Scientist: The target is a GNAT family acetyltransferase from Bacillota, or possibly one domain of it, and the site spans loops, strands and a helix.

Its sequence is MKKLLDTCLAHFKLRFAEIEDVSLILSFIKELADYEKMLSEVVATEEDLRRSLFEQKTAEVIIGEYKNEPIAFALFFHNFSTFLGRPGIYLEDLYVKPEMRGKGMGKIILSYMAKLAIDRKCGRLE

The starting antibody Fv is VH: QVQLQESGPGLVKPSQTLSLTCSFSGFSLSDERDDIGWIRQPSGKGLEWLAHIKSDGTANYNPSLKSRLTISKDTSKNQVSLKITSVTAADTAVYFCARLEHLPDYFESWGQGTLVTVSS VL: DIQMTQSTSSLSASVGDRVTITCRASQSIDGLLNWYQQKPGKAVKLLIYWADKLESGVPSRFSGSGSGTDYTLTISSLQQEDFATYFCQQSLDLPFTFGQGTKLEIK

Here is the predicted structure of the unmutated complex.
Amino acid sequence: MKKLLDTCLAHFKLRFAEIEDVSLILSFIKELADYEKMLSEVVATEEDLRRSLFEQKTAEVIIGEYKNEPIAFALFFHNFSTFLGRPGIYLEDLYVKPEMRGKGMGKIILSYMAKLAIDRKCGRLE
Amino acid sequence: QVQLQESGPGLVKPSQTLSLTCSFSGFSLSDERDDIGWIRQPSGKGLEWLAHIKSDGTANYNPSLKSRLTISKDTSKNQVSLKITSVTAADTAVYFCARLEHLPDYFESWGQGTLVTVSS
Amino acid sequence: DIQMTQSTSSLSASVGDRVTITCRASQSIDGLLNWYQQKPGKAVKLLIYWADKLESGVPSRFSGSGSGTDYTLTISSLQQEDFATYFCQQSLDLPFTFGQGTKLEIK
Repeated sequence: MKKLLDTCLAHFKLRFAEIEDVSLILSFIKELADYEKMLSEVVATEEDLRRSLFEQKTAEVIIGEYKNEPIAFALFFHNFSTFLGRPGIYLEDLYVKPEMRGKGMGKIILSYMAKLAIDRKCGRLE
Repeated sequence: QVQLQESGPGLVKPSQTLSLTCSFSGFSLSDERDDIGWIRQPSGKGLEWLAHIKSDGTANYNPSLKSRLTISKDTSKNQVSLKITSVTAADTAVYFCARLEHLPDYFESWGQGTLVTVSS
Repeated sequence: DIQMTQSTSSLSASVGDRVTITCRASQSIDGLLNWYQQKPGKAVKLLIYWADKLESGVPSRFSGSGSGTDYTLTISSLQQEDFATYFCQQSLDLPFTFGQGTKLEIK
């Protein structure tokens, strides 16, 4: 059950992650940490992610697919701005596989995040 | 080291079936990112994509020739075969096989090509 | 089908020249364009994929650029071994289609 959202880049689509994506999300987190030379600091397990993302829903994940293959992800959560009196969106992680970079995929994901913030009546996107 | 080599009959009579084999090394068709395609070039002319076959056995064909083409693989021999039925002089060309990369699609490694002449 | 046009079929140049080869698609192909080099008796060689990405092992004097329908291959300082025929190819949709080729000849 996947609602794929078209983007302005041919073959590149976005979707929200589902509970079946837990292994994929963990693999993306490890790839990002490895790139930053922090892989040994990743202590999260699939069970941790299943609980926090899909049971407790403390954060959300968007997956970017190119020709139906997952190659990017963004993890974000809602925060709150007391001065605006409105929720915000905080982007914790944004990752595109190295071989897929240089084609604006990161910007496309950020543009969607901005649209999502507007649609959810958020006052800021960080 | 990726290597591809085509083999074929050299000469084929009109109305017969042309059979080509691509033998390769340095990668495996069981690798989910490696497809094999066939491209041809008539003398002094441009390149024409014919078909490719994916690791899962799915085949794609050029619609202009689809009814005459069959592509198949033999993973145990690291070979891909192409058959073209009912050949005419228009099928005279150098035939190349090439490894097709996904994400995005491009023909990363090519064979030397083999000339096939259709003549009565 | 997406038609690929290389308007120049033959081009003469000298070693050391900067050379530009152009390719036009019949519709926008969103940067999904590859460049190949062909020499007689040799395997075709990939130079550039996805409009501007240089294949491993290809000299840095080769570069690609373009967007939408218009793309270019540039050789910044032509070398003796660069005399060959160059083809563009779109990979947006099947059937994959190639330009007619541009033959680069020694002056």

Colleague: Numbering runs sequentially along each chain. H: and L: mark the antibody's heavy and light chains, and unprefixed residues are the target's. Nothing is measured in a lab: structures and effects alike are computed predictions.

Scientist: After L:Asp30Gly/L:Leu32Ile/L:Trp50Arg, does binding go down?

Colleague: Yes, predicted binding falls sharply, with no reliable pose. In the parent, L:Asp30 rests against Leu9 and Ala10 and hydrogen-bonds to the Ala10 backbone, while L:Leu32 only grazes the target. L:Trp50 lies against Tyr66, Met100, Lys103 and Met105, where arginine may be repelled by the lysine.

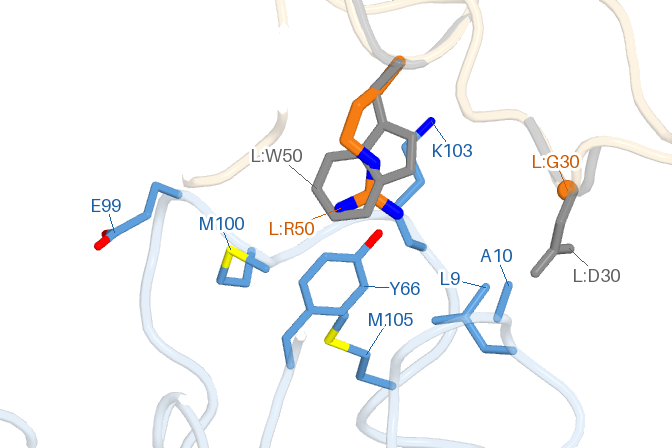
L:Trp50Arg/L:Asp30Gly laid onto the parent's pose near Ala10, Met100 and Lys103, with old side chains gray, new ones orange and target residues blue. Dashes in these pictures mark polar contacts in a single prediction; the text follows the consensus of the predictions, so the two can differ.

Scientist: Any binding benefit from L:Asp30Ile/L:Leu32Met/L:Trp50Tyr?

Colleague: None. It's a large predicted liability, and the pose is uncertain. Keeping an aromatic ring at L:50 is not enough here. Tyrosine is smaller than tryptophan, and isoleucine's side chain cannot hydrogen-bond to Ala10.

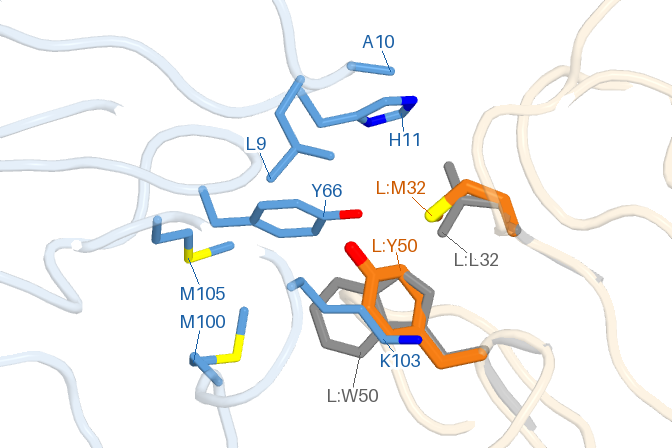
L:Trp50Tyr/L:Leu32Met laid onto the parent's pose near Tyr66, Met100 and Lys103.

Scientist: Does H:Pro104Met/L:Asp52Glu strengthen the antibody's hold?

Colleague: No, predicted binding weakens. H:Pro104 brushes Tyr66 in the parent, and L:Asp52 forms a salt bridge with Lys103. Losing proline's rigidity or lengthening the acid might matter, but the new contacts are unclear.

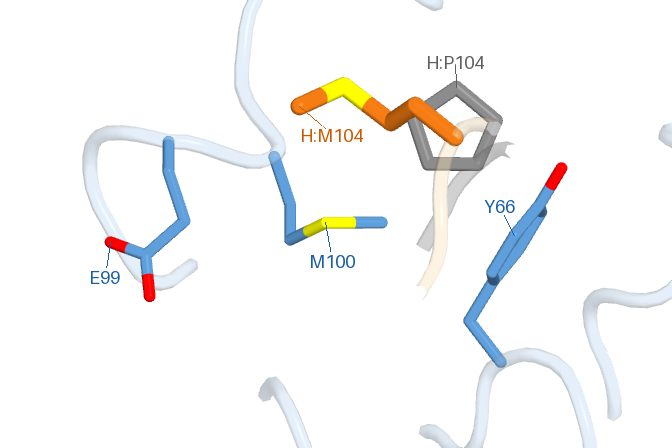
H:Pro104Met with Tyr66, Glu99 and Met100.

Scientist: Is H:Pro104Gln/L:Ala51Val beneficial, detrimental or neutral?

Colleague: Detrimental, by prediction. L:Ala51 has no steady target contact, H:Pro104 makes little, and the mutant has no dependable pose, so contacts don't explain it.

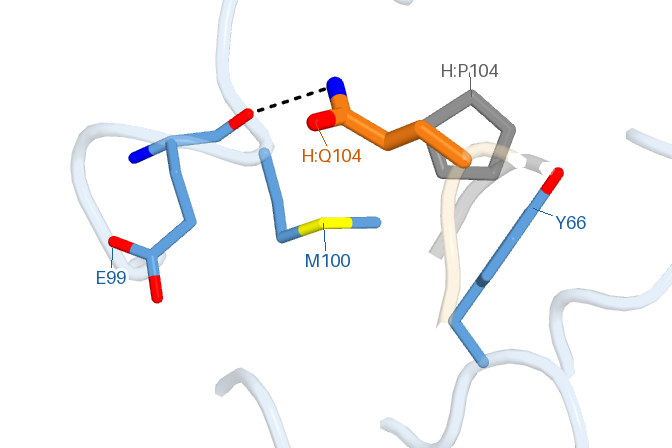
H:Pro104Gln with Tyr66, Glu99 and Met100.

Scientist: Would L:Asp30Leu/L:Ala51Gln disrupt binding?

Colleague: Yes, severe disruption is predicted, with no clear placement. Leucine is about aspartate's size but cannot supply its hydrogen bond to Ala10. Glutamine might also crowd the loop carrying L:Trp50.

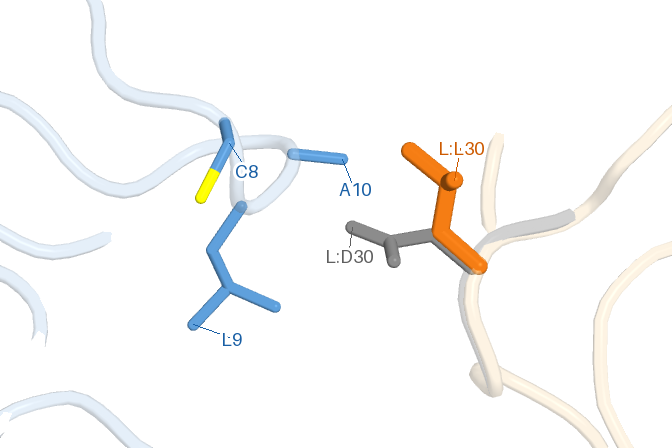
L:Asp30Leu laid onto the parent's pose near Cys8, Leu9 and Ala10.

Scientist: Is binding lower or higher after H:Asp105Asn/L:Leu92Gln?

Colleague: Much lower, as modelled, and the pose is unresolved. Asparagine keeps the shape of H:Asp105 but removes the charge behind its salt bridge with Lys67. L:Leu92, whose backbone bonds to His11, changes too, so neither can be blamed alone.

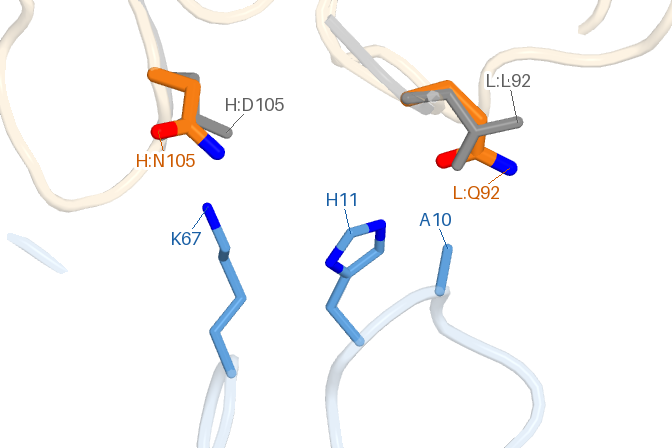
L:Leu92Gln/H:Asp105Asn laid onto the parent's pose near Ala10, His11 and Lys67.

Scientist: After H:Glu32Lys/L:Leu32Glu, does binding go down?

Colleague: No, predicted binding goes up, and this mutant becomes the parent. Where leucine only skims Ala10, His11 and Tyr66, L:Glu32 sits against Tyr66, hydrogen-bonds to it and forms a salt bridge with Lys67. An acid plausibly suits that pairing of hydroxyl and positive charge. Elsewhere, the L:Ser91 backbone gains a bond to Lys67. H:Lys32 makes no steady contact here, but may contribute.

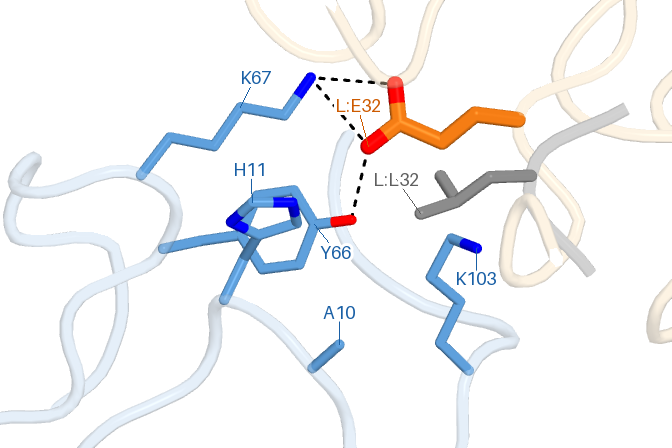
L:Leu32Glu with His11, Tyr66, Lys67 and Lys103.

Scientist: Any benefit from H:Pro104His/L:Gly31Glu/L:Trp50Glu?

Colleague: None. It's a predicted liability. H:His104 reaches Met100 and the Glu99 backbone, but L:Glu31 finds no steady partner, and L:Glu50 merely brushes Lys103. L:Glu32 also switches its salt bridge from Lys67 to Lys103. Losing tryptophan's broad packing may outweigh the gains.

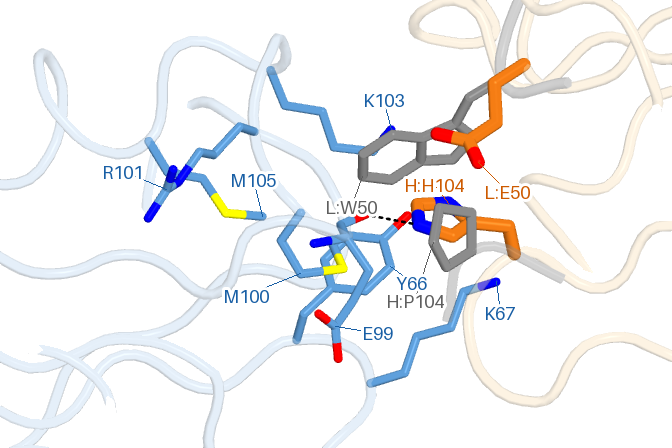
L:Trp50Glu/H:Pro104His with Tyr66, Glu99, Met100 and Lys103.

Scientist: Does H:Pro104Gln/L:Ser91Gly/L:Leu92Phe strengthen the hold?

Colleague: Yes, predicted binding strengthens, and all three changes carry forward. Leucine leans on His11, whereas L:Phe92 covers Ala10 too and bonds to His11 through its backbone. H:Gln104 trades proline's packing against Glu99 for a hydrogen bond to that residue's backbone, and L:Gly91 keeps the backbone bond to Lys67. Some packing against Tyr66 is lost. The same glutamine fares worse alongside L:Ala51Val in the starting design, so context seems to matter.

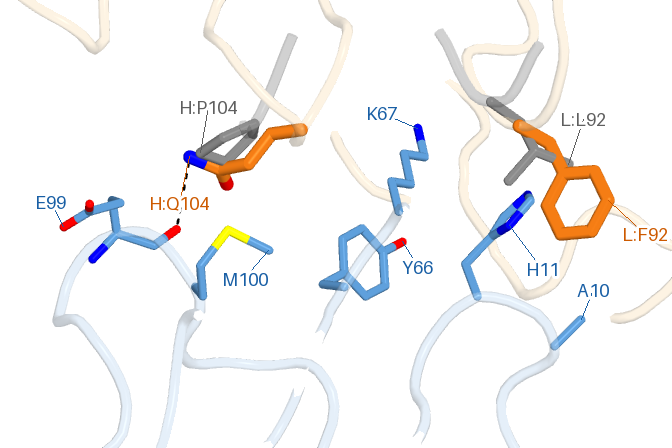
L:Leu92Phe/H:Pro104Gln with Ala10, His11 and Glu99.

Scientist: Which label fits H:Arg33Tyr/L:Glu32Tyr/L:Gly91Asp: beneficial, detrimental or neutral?

Colleague: Strongly detrimental in the prediction, with no trustworthy pose. In the parent, H:Arg33 lies against Glu99 and L:Glu32 pairs with Lys67. The tyrosines remove both complementary charges, while aspartate adds a side chain where the backbone approaches Lys67.

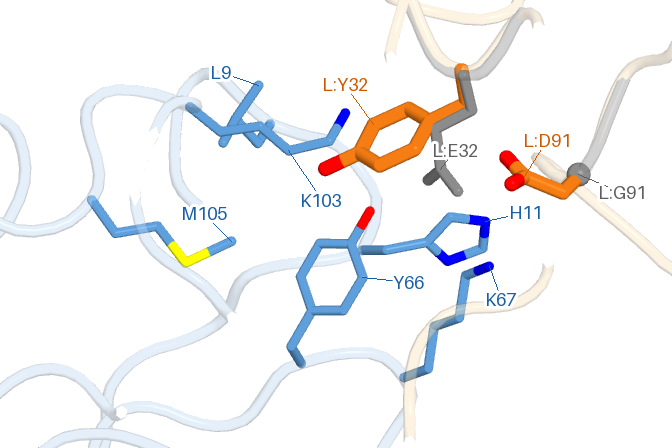
L:Glu32Tyr/L:Gly91Asp laid onto the parent's pose near Tyr66, Lys67 and Lys103.

Scientist: Would L:Glu32Ser/L:Gly91Asp disrupt binding?

Colleague: Yes, modelled binding is badly disrupted, leaving the new contacts unknown. Serine is short and uncharged, and an acid at L:91 apparently cannot stand in for L:Glu32 beside Lys67. It may even do harm itself.

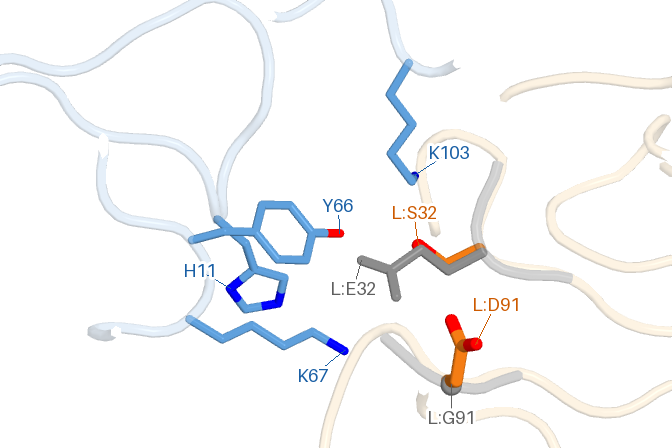
L:Glu32Ser/L:Gly91Asp laid onto the parent's pose near Tyr66 and Lys67.

Scientist: Is binding lower or higher after L:Gly31Trp/L:Glu32Tyr/L:Phe92Leu?

Colleague: Far lower, by prediction, and no pose is convincing. The acid facing Lys67 goes, as does the ring over Ala10 and His11. Tryptophan may also be too bulky where L:Gly31 just reaches Lys103.

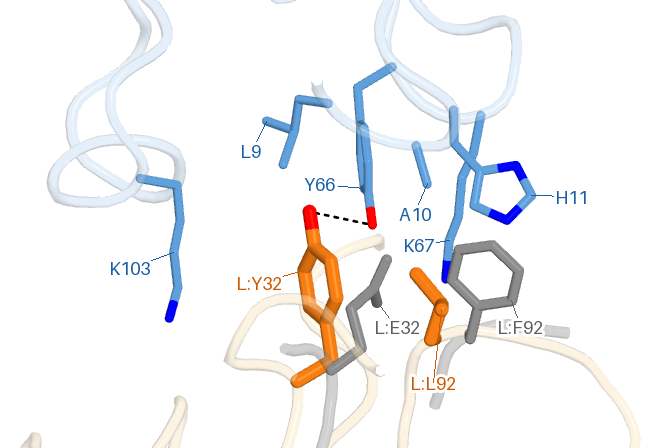
L:Glu32Tyr/L:Phe92Leu with Ala10, His11, Tyr66 and Lys67.

Scientist: After H:Gln104Phe/L:Glu32Asp/L:Phe92Ala, does binding go down?

Colleague: Yes, a steep drop is expected, with no settled pose. Aspartate keeps the charge but may be too short to engage both Tyr66 and Lys67. That isn't isolated, because alanine also removes the ring against His11, and phenylalanine cannot make glutamine's hydrogen bond to Glu99.

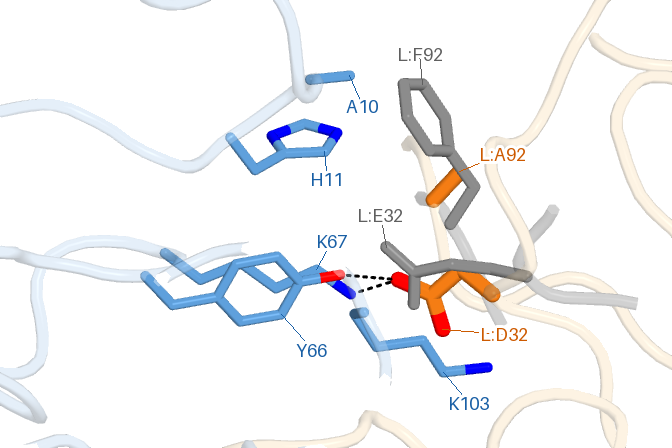
L:Glu32Asp/L:Phe92Ala with Ala10, His11, Tyr66 and Lys67.

Scientist: Any benefit from H:Leu103Ile/H:Asp105Phe?

Colleague: None. It's a major predicted liability. H:Ile103 still meets Met100, but exchanges Glu69 for Ile71 and loses the backbone bond to Lys67. H:Phe105 rests against Lys67 in place of a salt bridge, and contacts with Ala10 thin out. Nonpolar contact seems a poor substitute for the lysine's polar partners.

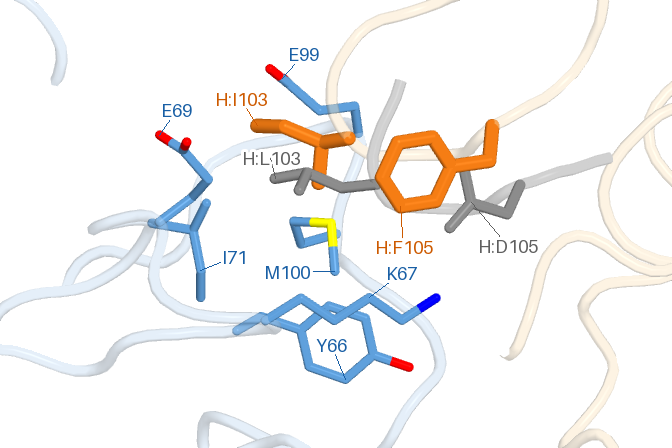
H:Leu103Ile/H:Asp105Phe with Lys67, Glu69, Ile71 and Met100.

Scientist: Does H:Asp34Asn/H:Glu101Leu strengthen the hold?

Colleague: Yes, predicted binding strengthens, making this the parent. Neither position touches the target steadily, before or after, and H:Gln104 simply shifts from hydrogen bonding to packing against Glu99. Contacts don't explain the gain. Removing two acids might ease repulsion from the target's glutamates or alter the loops.

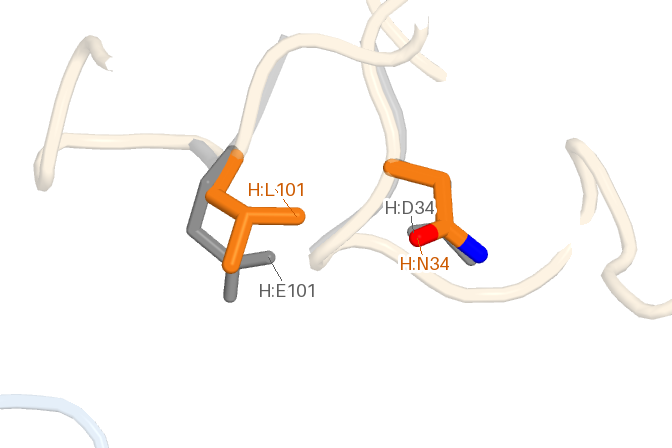
H:Asp34Asn/H:Glu101Leu, with no target residue close enough to be drawn.

Scientist: Which design is best overall?

Colleague: That last mutant, predicted to bind far better than the start. It carries H:Glu32Lys/H:Asp34Asn/H:Glu101Leu/H:Pro104Gln and L:Leu32Glu/L:Ser91Gly/L:Leu92Phe, and its interface is modelled with confidence.

Its sequence is VH: QVQLQESGPGLVKPSQTLSLTCSFSGFSLSDKRNDIGWIRQPSGKGLEWLAHIKSDGTANYNPSLKSRLTISKDTSKNQVSLKITSVTAADTAVYFCARLLHLQDYFESWGQGTLVTVSS VL: DIQMTQSTSSLSASVGDRVTITCRASQSIDGELNWYQQKPGKAVKLLIYWADKLESGVPSRFSGSGSGTDYTLTISSLQQEDFATYFCQQGFDLPFTFGQGTKLEIK

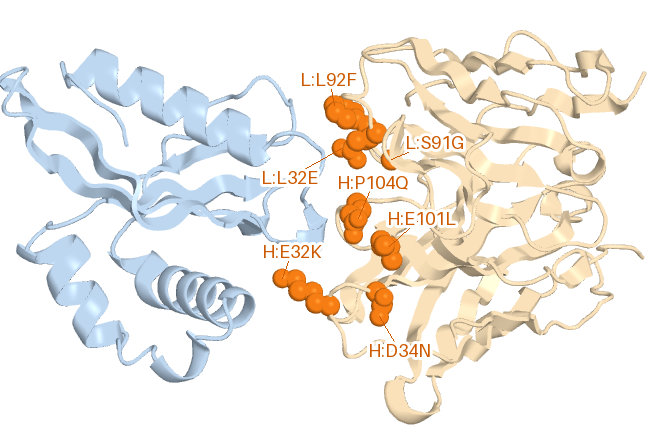
The final complex, with the target pale blue, the antibody pale orange and side chains that differ from the start as orange spheres.

Scientist: So what does this target want from a binder?

Colleague: The predictions favor surrounding Lys67 with polar partners: acids at L:Glu32 and H:Asp105, plus backbone hydrogen bonds from H:Leu103 and L:Gly91. Around these they favor large nonpolar side chains, with L:Trp50 against Met100 and Lys103, H:Leu103 against Glu69 and Met100, and L:Phe92 over Ala10 and His11. In the final model, L:Asp30 bonds to the Ala10 backbone, while Glu69 takes a hydrogen bond from H:His102 and a salt bridge from H:Lys32.

They also lean toward uncharged residues at H:34 and H:101. They disfavor replacing L:Asp30, L:Glu32, L:Trp50 or H:Asp105, or putting aspartate at L:91. Every mutant combines changes, so each single-position preference remains an inference.